# Substitutions in an antibody Fv against an HTH arsR-type domain-containing protein

The target was an HTH arsR-type domain-containing protein from unclassified Thermoplasmatales: MQTQDVLGELNDYAGIFKLLGDPTRLHIMAILNLKELCVCELVELLSLSQSNISQHLAKLRSYSLVRERKEAQWIYYSINWERTTLLKEIMGLIRLDKDEIDAIMSFSRKDKCKI

The starting Fv, numbered sequentially along each chain: VH: EVQLQESGPSLVKPSQTLSLTCSVTGDSITSGFWSWIRKFPGNKLEYMGYIEDEEDTEYHPSLKSRISITRDTSKNQYYLQLNSVTTEDTATYYCASDGTDVWGAGTTVTVSS VL: DIVLTQSPATLSVTPGDSVSLSCRASQSVSNYLHWYQQKSHESPRLLIKYADTLESGIPSRFSGSGSGTDFTLSINSVETEDFGMYFCQQIKSEISTFGGGTKLEIK

Folding the sequences together gives this model.
Amino acid sequence: MQTQDVLGELNDYAGIFKLLGDPTRLHIMAILNLKELCVCELVELLSLSQSNISQHLAKLRSYSLVRERKEAQWIYYSINWERTTLLKEIMGLIRLDKDEIDAIMSFSRKDKCKI
Amino acid sequence: EVQLQESGPSLVKPSQTLSLTCSVTGDSITSGFWSWIRKFPGNKLEYMGYIEDEEDTEYHPSLKSRISITRDTSKNQYYLQLNSVTTEDTATYYCASDGTDVWGAGTTVTVSS
Amino acid sequence: DIVLTQSPATLSVTPGDSVSLSCRASQSVSNYLHWYQQKSHESPRLLIKYADTLESGIPSRFSGSGSGTDFTLSINSVETEDFGMYFCQQIKSEISTFGGGTKLEIK
């Protein structure tokens, strides 16, 4: 019986819950659950400073909750579904209202995403 | 316009605790990231850590055993405590907002007997 | 731990010269790199964010380039007000790191 393996898994879950317990980070993840986006799009959707969004993303990256994809000079973020099966369960429960979903899904112009 | 200003002692004896205050105006510290950075003699900069909402903190690994960053949202102030200082902690200490977008003026702290 | 190495340590120039300052990262930081200026007795001032984006209010003689591990800050036609220290900062990490700085001084 390996109690350290159980404690390590529980510590990992606790860390994920702590990161997602921040309303802004949870909101970022909920948006990314719908669509891959760059920093400037998240800034526009959340009306927060670019530095604030970037620091939240750095925190999410440090725990491997998001993935980056470089396309030319742009960096796009998506959820790292391979991080843990717990993440799929958590994000499956989170709902945005219809107006916000419509705004996110209408975001399609890469030309607006300038760092 | 966000403004930050550091205050605290300019001289601290070795082995004591360095305590500094950052007073913030023009924005609320209840959200966002609020940081401490220091500059050593010789112009080396070190990002010491930050505090965010829910009093969640993150610290430079080399300082983690002796640093504490706290806040008082009713005063719109946040604080640095650095325990067990040595002469190597002599530096100019800055507070800064949101990934270092806005910096305070800095306060120089000398650690000597 | 991402180390940033700035070169040269000191650069002596005459006003009107054009210069380039180098920052090299020990591993890729993508475009997560900022440049700061610090004059004597002042706090650092953000010049360039995300490798190449000029901060509002900064003169256009400043520009940044690079990505990954190699970054350059360029000053076209140095003015007397530009003398001081220049630092790069990586913001890829949750706890960022700074380069050792380049001192720009009058020849």

All structures and binding effects described here were computed rather than measured.

1. The first round combined heavy Asp56Glu, light Ser30Glu and light Tyr50Arg. Heavy Asp56 had formed salt bridges with target Lys18 and Lys59, while light Ser30 had grazed target Glu68 and Ile75. Light Tyr50 had rested against target Gln50 and Ser54, hydrogen-bonding to the serine. Predicted affinity was lower than for the starting design, which remained the parent. The variant could not be placed reliably on the target, and the loss could not be assigned to any one substitution.

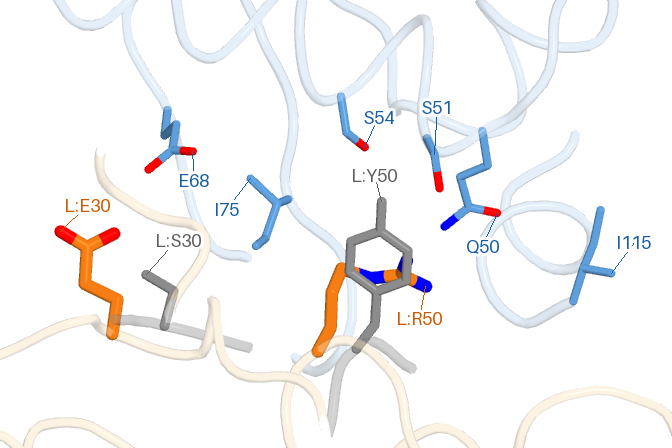
Light Tyr50Arg and Ser30Glu near target Gln50, Ser54, Glu68 and Ile75, with old side chains in gray, new ones in orange and target residues in blue. These views use one predicted model apiece and draw its polar contacts as dashes; the discussion ignores those that don't recur across predictions.

2. Heavy Phe33Ile was paired with heavy Asp101Leu. The phenylalanine, in CDR-H1, had lain against target Gln55, His56 and Lys59, and the aspartate, in CDR-H3, had hydrogen-bonded to target Ser51. The pair was predicted to weaken binding greatly and was dropped. No dependable model of the complex emerged. Isoleucine may have covered the helix less well than a flat ring, and leucine removed a charged group, so either could have been responsible.

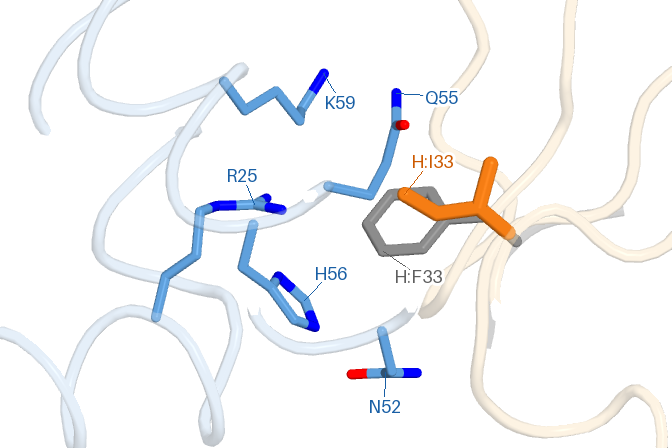
Heavy Phe33Ile overlaid on the parent's pose, beside target Gln55, His56 and Lys59.

3. Next came heavy Glu52Arg and light Tyr32Asp. Heavy Glu52, in CDR-H2, had made salt bridges with target Arg25 and Lys59 while sitting near the like charge of target Asp22. Light Tyr32, in CDR-L1, had packed against target Arg61, Glu68 and Ile75 and hydrogen-bonded to target Glu68 and Tyr77. This variant was expected to be a much weaker binder, and the parent stayed. Its binding mode was uncertain, but repulsion was plausible on both chains, with arginine introduced near basic target residues and aspartate near target Glu68.

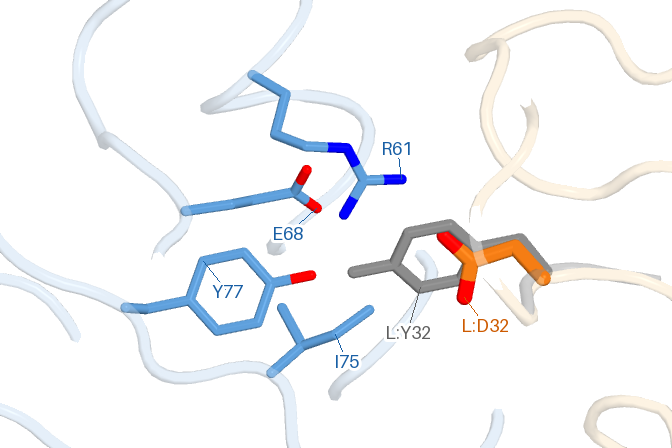
Light Tyr32Asp overlaid on the parent's pose, with target Arg61, Glu68, Ile75 and Tyr77.

4. Heavy Glu52Gln, heavy Asp101Glu and light Ser30Phe were made together. They replaced, respectively, the charged partner of target Arg25 and Lys59, the hydrogen-bond partner of target Ser51, and a serine at the fringe of target Glu68 and Ile75. Predicted affinity was far lower, and none was kept. Without a trustworthy pose, the effects of a lost charge, a longer acid and a bulky ring could not be separated.

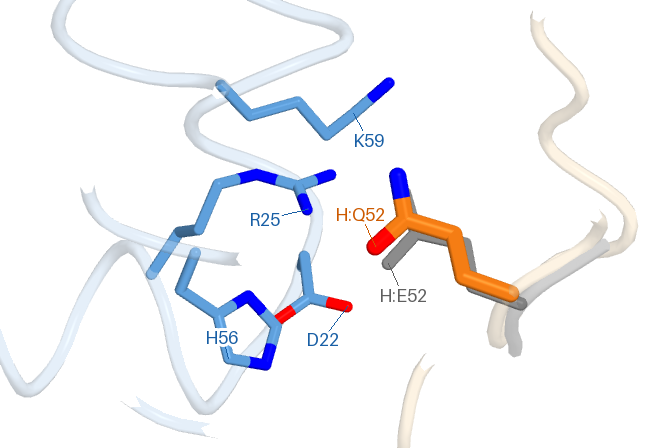
Heavy Glu52Gln superposed on the parent's pose, among target Asp22, Arg25, His56 and Lys59.

5. Heavy Asp101Asn, on its own, turned the carboxylate that had hydrogen-bonded to target Ser51 into an amide. It was predicted to weaken binding sharply and was discarded. The complex could not be modelled with confidence. Asparagine is similar in size and can also hydrogen-bond, so the contact with target Ser51 did not explain the loss. The aspartate may have helped to shape CDR-H3, which would also fit the results with leucine and glutamate.

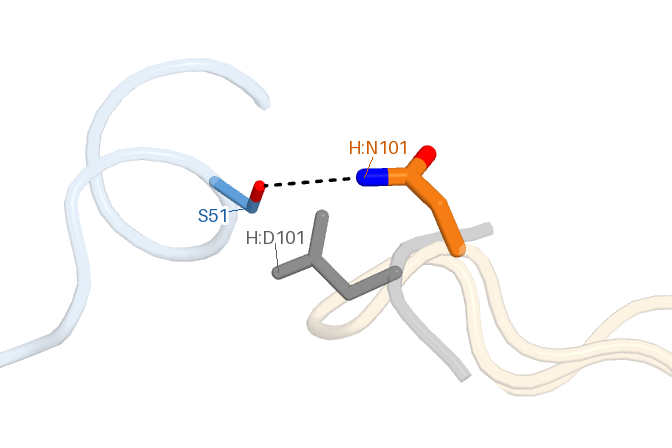
Heavy Asp101Asn next to target Ser51.

6. This round brought together heavy Gly32Asn, heavy Asp56Ser and light Asn31Ser. Heavy Gly32 had only brushed target Asn52, as light Asn31 had target Gln73 and Ile75, whereas heavy Asp56 had paired with target Lys18 and Lys59. The result was expected to be a weaker binder and was set aside. No reliable pose was obtained. The missing acid was a natural suspect, although the other substitutions could have contributed.

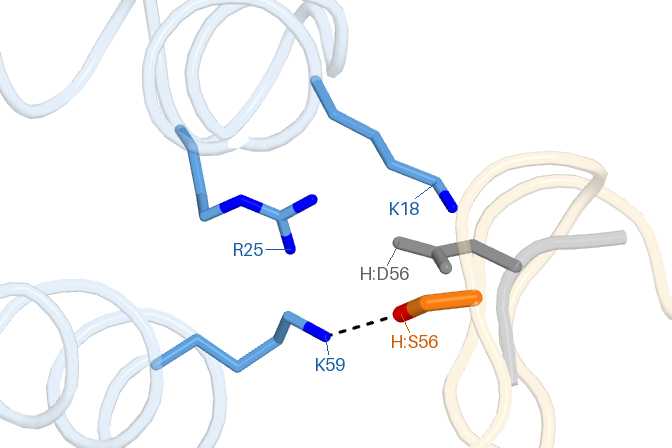
Heavy Asp56Ser with target Lys18, Arg25 and Lys59.

7. Heavy Glu52Leu was tried with heavy Asp98Asn and light Ser93Thr. The glutamate had bridged to target Arg25 and Lys59. Heavy Asp98 had made only faint contact with target Ser49, Ser51 and Asn52, and light Ser93 with target Ala58. Predicted affinity was essentially unchanged, so the parent was retained. Heavy Leu52 skimmed target Asp22, Arg25 and His56, heavy Asn98 kept the same faint contacts, and light Thr93 had no steady partner. A backbone hydrogen bond appeared between heavy Ser31 and target Asn52, while heavy Asp56 lost its bridge to target Lys18. Heavy Glu52 thus seemed dispensable, perhaps because repulsion from target Asp22 offset its salt bridges. That shifted suspicion in rounds 3 and 4 toward the accompanying substitutions.

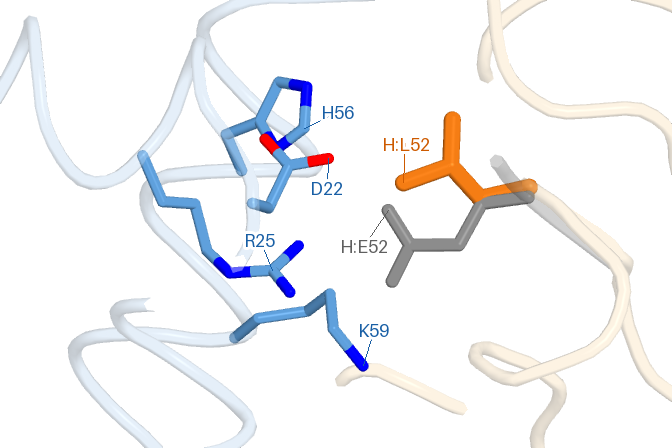
Heavy Glu52Leu among target Asp22, Arg25, His56 and Lys59.

8. Light Tyr32Asn alone replaced the ring that had sat among target Arg61, Glu68, Ile75 and Tyr77. Predicted affinity was much lower, and the tyrosine stayed. The variant had no well-defined placement. Since a neutral amide was so costly, the loss with aspartate in round 3 needed no appeal to repulsion. Both side chains were probably too short to reproduce the tyrosine's packing and hydrogen bonding.

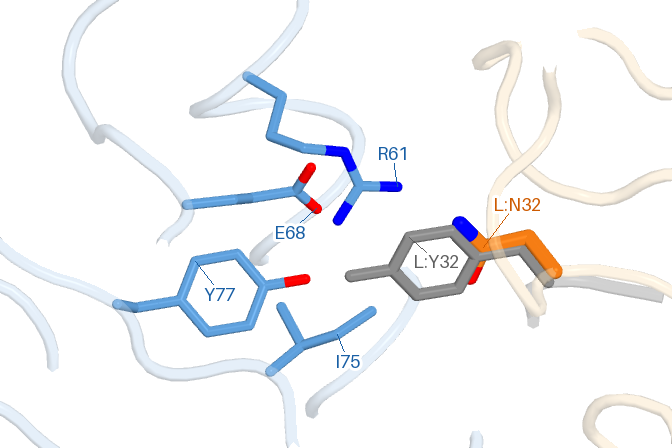
Light Tyr32Asn superposed on the parent's pose, near target Arg61, Glu68, Ile75 and Tyr77.

9. Heavy Asp56Ser was then made by itself, replacing the CDR-H2 partner of target Lys18 and Lys59. The substitution was predicted to weaken binding and was not kept. Serine scarcely reached target Lys18, and the salt bridges were gone. This could account for round 6, and it suggested that these lysines favored an acid. Glutamate in round 1 had come with other changes, so its suitability remained open.

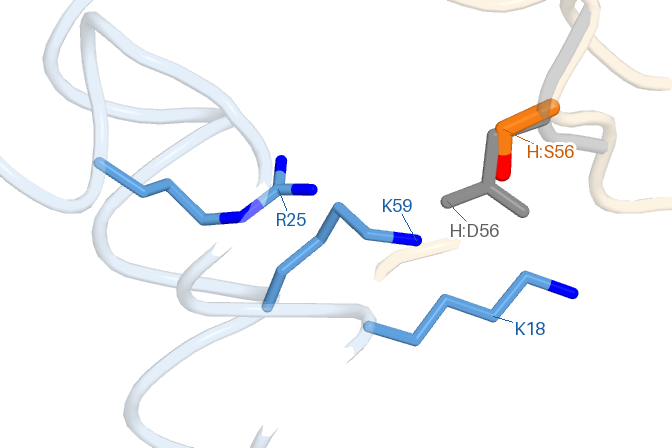
Heavy Asp56Ser beside target Lys18, Arg25 and Lys59.

10. Light Lys92Tyr changed a CDR-L3 residue that had engaged target Arg61 through a backbone hydrogen bond. The variant was expected to be a stronger binder and became the parent. Tyrosine kept that bond, packed against target Arg61 and Glu68, and hydrogen-bonded to the glutamate. Light Tyr32 gave up its contacts with target Glu68 and settled against target Tyr77. Light Ser30 gained a hydrogen bond to target Glu68, as did light Tyr50 to the backbone of target Gln50. The ring probably helped by adding side-chain contact where only the backbone had contributed, and possibly by removing a positive charge near the arginine.

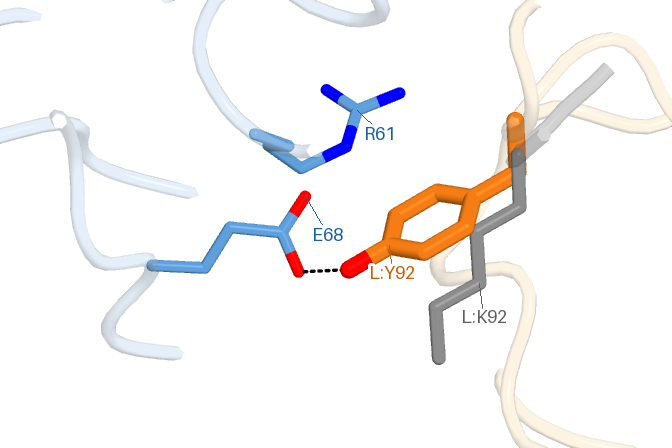
Light Lys92Tyr with target Arg61 and Glu68.

11. Heavy Asp98Tyr was combined with light Asp52Arg. In the new parent, heavy Asp98 had packed against and hydrogen-bonded to target Asn52, while light Asp52 had no consistent contact. Predicted affinity stayed about level, and neither was carried forward. Light Arg52 lay against target Ile115 and hydrogen-bonded to its backbone, but heavy Tyr98 merely grazed target Ser51, and light Tyr50 lost its hydrogen bonds to target Gln50 and Ser54. The gains and losses may have cancelled.

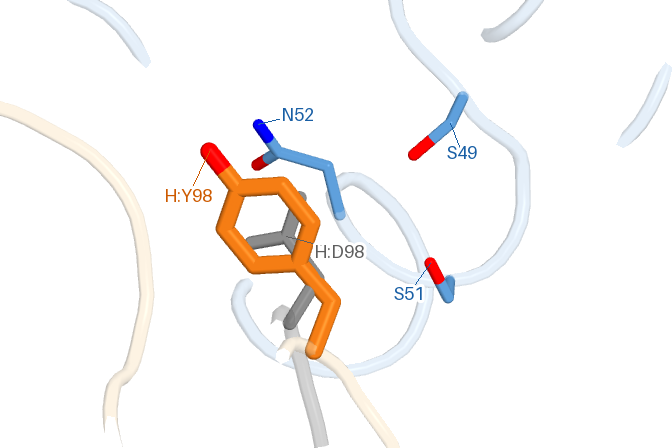
Heavy Asp98Tyr near target Ser49, Ser51 and Asn52.

12. Heavy Gly32Asn and Phe33Lys altered neighbors in CDR-H1. The glycine had been just within reach of target Asn52, and the ring had covered target Gln55, His56 and Lys59. Together they were predicted to weaken binding severely, leaving the parent in place. No convincing pose was found. As in round 2, a large loss accompanied removal of the ring, here with a positive charge introduced near target Lys59, though neither round isolated the position.

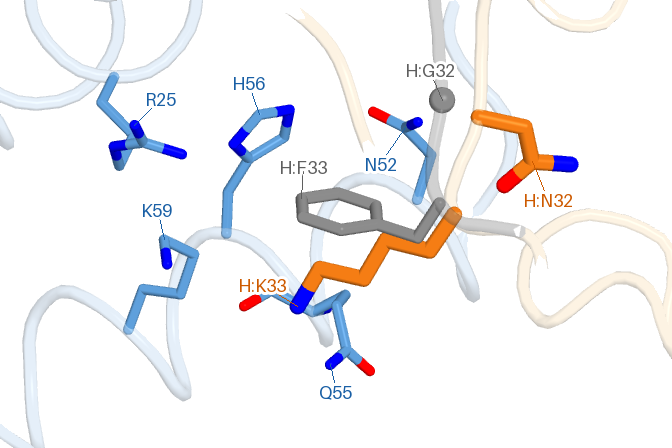
Heavy Phe33Lys and Gly32Asn overlaid on the parent's pose, with target Asn52, Gln55, His56 and Lys59.

13. Light Ser30Val and Glu94Thr followed. The serine had hydrogen-bonded to target Glu68 and leaned on target Ile75. The glutamate had packed along target Ala58, Lys59 and Ser62, with a salt bridge to that lysine, a hydrogen bond to that serine and a backbone hydrogen bond to target Gln55. Predicted affinity was higher, and both entered the parent. Light Val30 still contacted target Ile75, and light Thr94 retained the backbone bond and the packing against target Ala58 and Lys59. Polar contacts were lost and none gained, so the contacts did not explain the improvement. Compact, branched side chains may have cost less to desolvate and order.

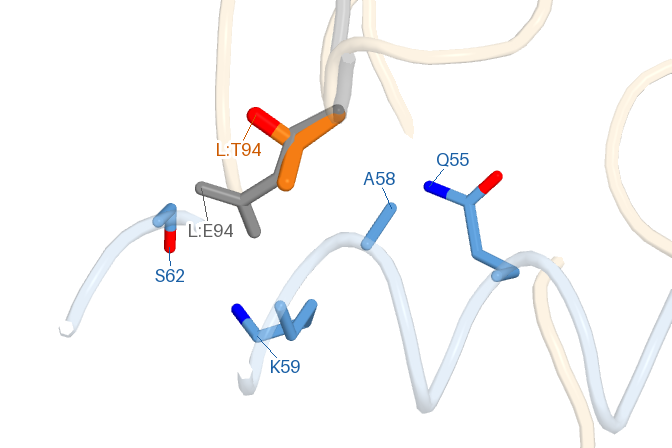
Light Glu94Thr alongside target Gln55, Ala58, Lys59 and Ser62.

14. Heavy Asp53His, heavy Gly99Phe and light Ser93Thr were introduced together. Heavy Asp53 had pressed against another acid, target Asp22. Heavy Gly99 had lacked a stable contact, and light Ser93 had brushed target Ala58. The combination was predicted to strengthen binding and became the parent. Heavy His53 rested on target Asp22 and Pro23, and light Thr93 remained marginal. Heavy Phe99 packed against target Gln55 and made a backbone hydrogen bond to it. That glutamine also gained a bond to framework residue heavy Tyr47 and lost the one to light Thr94. Heavy Asp101 now touched target Ser51 without hydrogen-bonding. Relief of repulsion and better enclosure of target Gln55 were both plausible causes, but neither was tested alone.

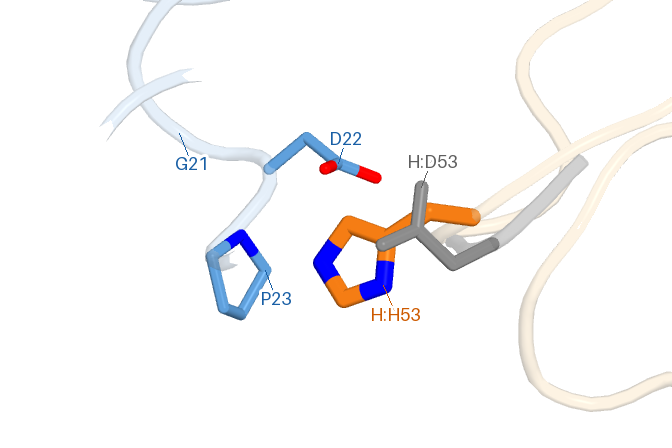
Heavy Asp53His beside target Gly21, Asp22 and Pro23.

15. Heavy His53Leu and light Tyr92Val replaced the histidine lying on target Asp22 and Pro23 and the tyrosine engaging target Arg61 and Glu68. The variant was expected to be a far weaker binder and was dropped. Heavy Leu53 packed only against target Asp22, and light Val92 kept just the backbone bond to target Arg61. Target Gln55 also lost its hydrogen bonds to heavy Tyr47 and Phe99. Given round 10, removing the tyrosine probably contributed, while the leucine's share was unknown.

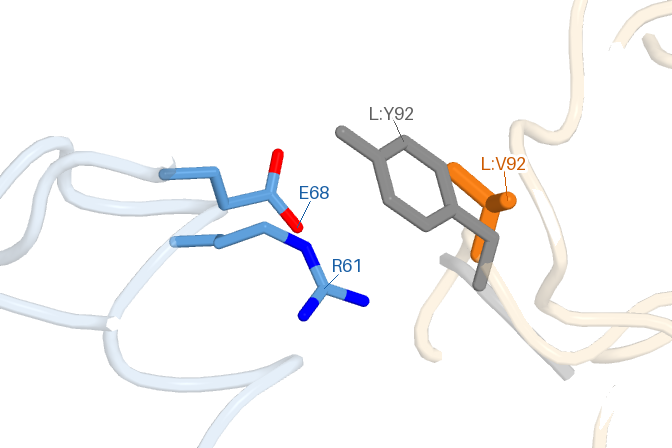
Light Tyr92Val with target Arg61 and Glu68.

The best design came from round 14, with far higher predicted affinity than the start. It carried heavy Asp53His and Gly99Phe, and light Ser30Val, Lys92Tyr, Ser93Thr and Glu94Thr.

Its sequence: VH: EVQLQESGPSLVKPSQTLSLTCSVTGDSITSGFWSWIRKFPGNKLEYMGYIEHEEDTEYHPSLKSRISITRDTSKNQYYLQLNSVTTEDTATYYCASDFTDVWGAGTTVTVSS VL: DIVLTQSPATLSVTPGDSVSLSCRASQSVVNYLHWYQQKSHESPRLLIKYADTLESGIPSRFSGSGSGTDFTLSINSVETEDFGMYFCQQIYTTISTFGGGTKLEIK

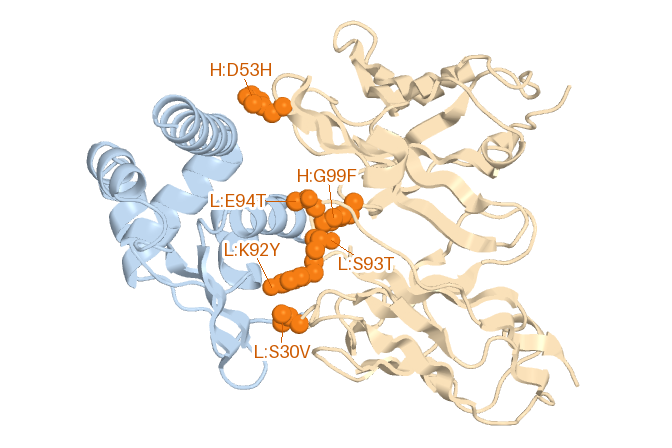
The whole final complex, with the target in pale blue, the binder in pale orange and side chains that differ from the start as orange spheres.

Against this target, the predictions favored tyrosines at light 32 and 92, facing the surface around target Arg61, Glu68 and Tyr77. They also favored aspartate at heavy 56, paired with target Lys18 and Lys59, and at heavy 101, near target Ser51. Single substitutions supported each of these choices.

Combined substitutions pointed less directly to phenylalanines at heavy 33 and 99 around target Gln55, histidine rather than an acid at heavy 53 beside target Asp22, and compact branched residues at light 30 and 94. Heavy 52 and 98 appeared more tolerant. The changes to avoid were trading interface aromatics for smaller or charged side chains, removing the acid at heavy 56, and replacing heavy Asp101, even with asparagine.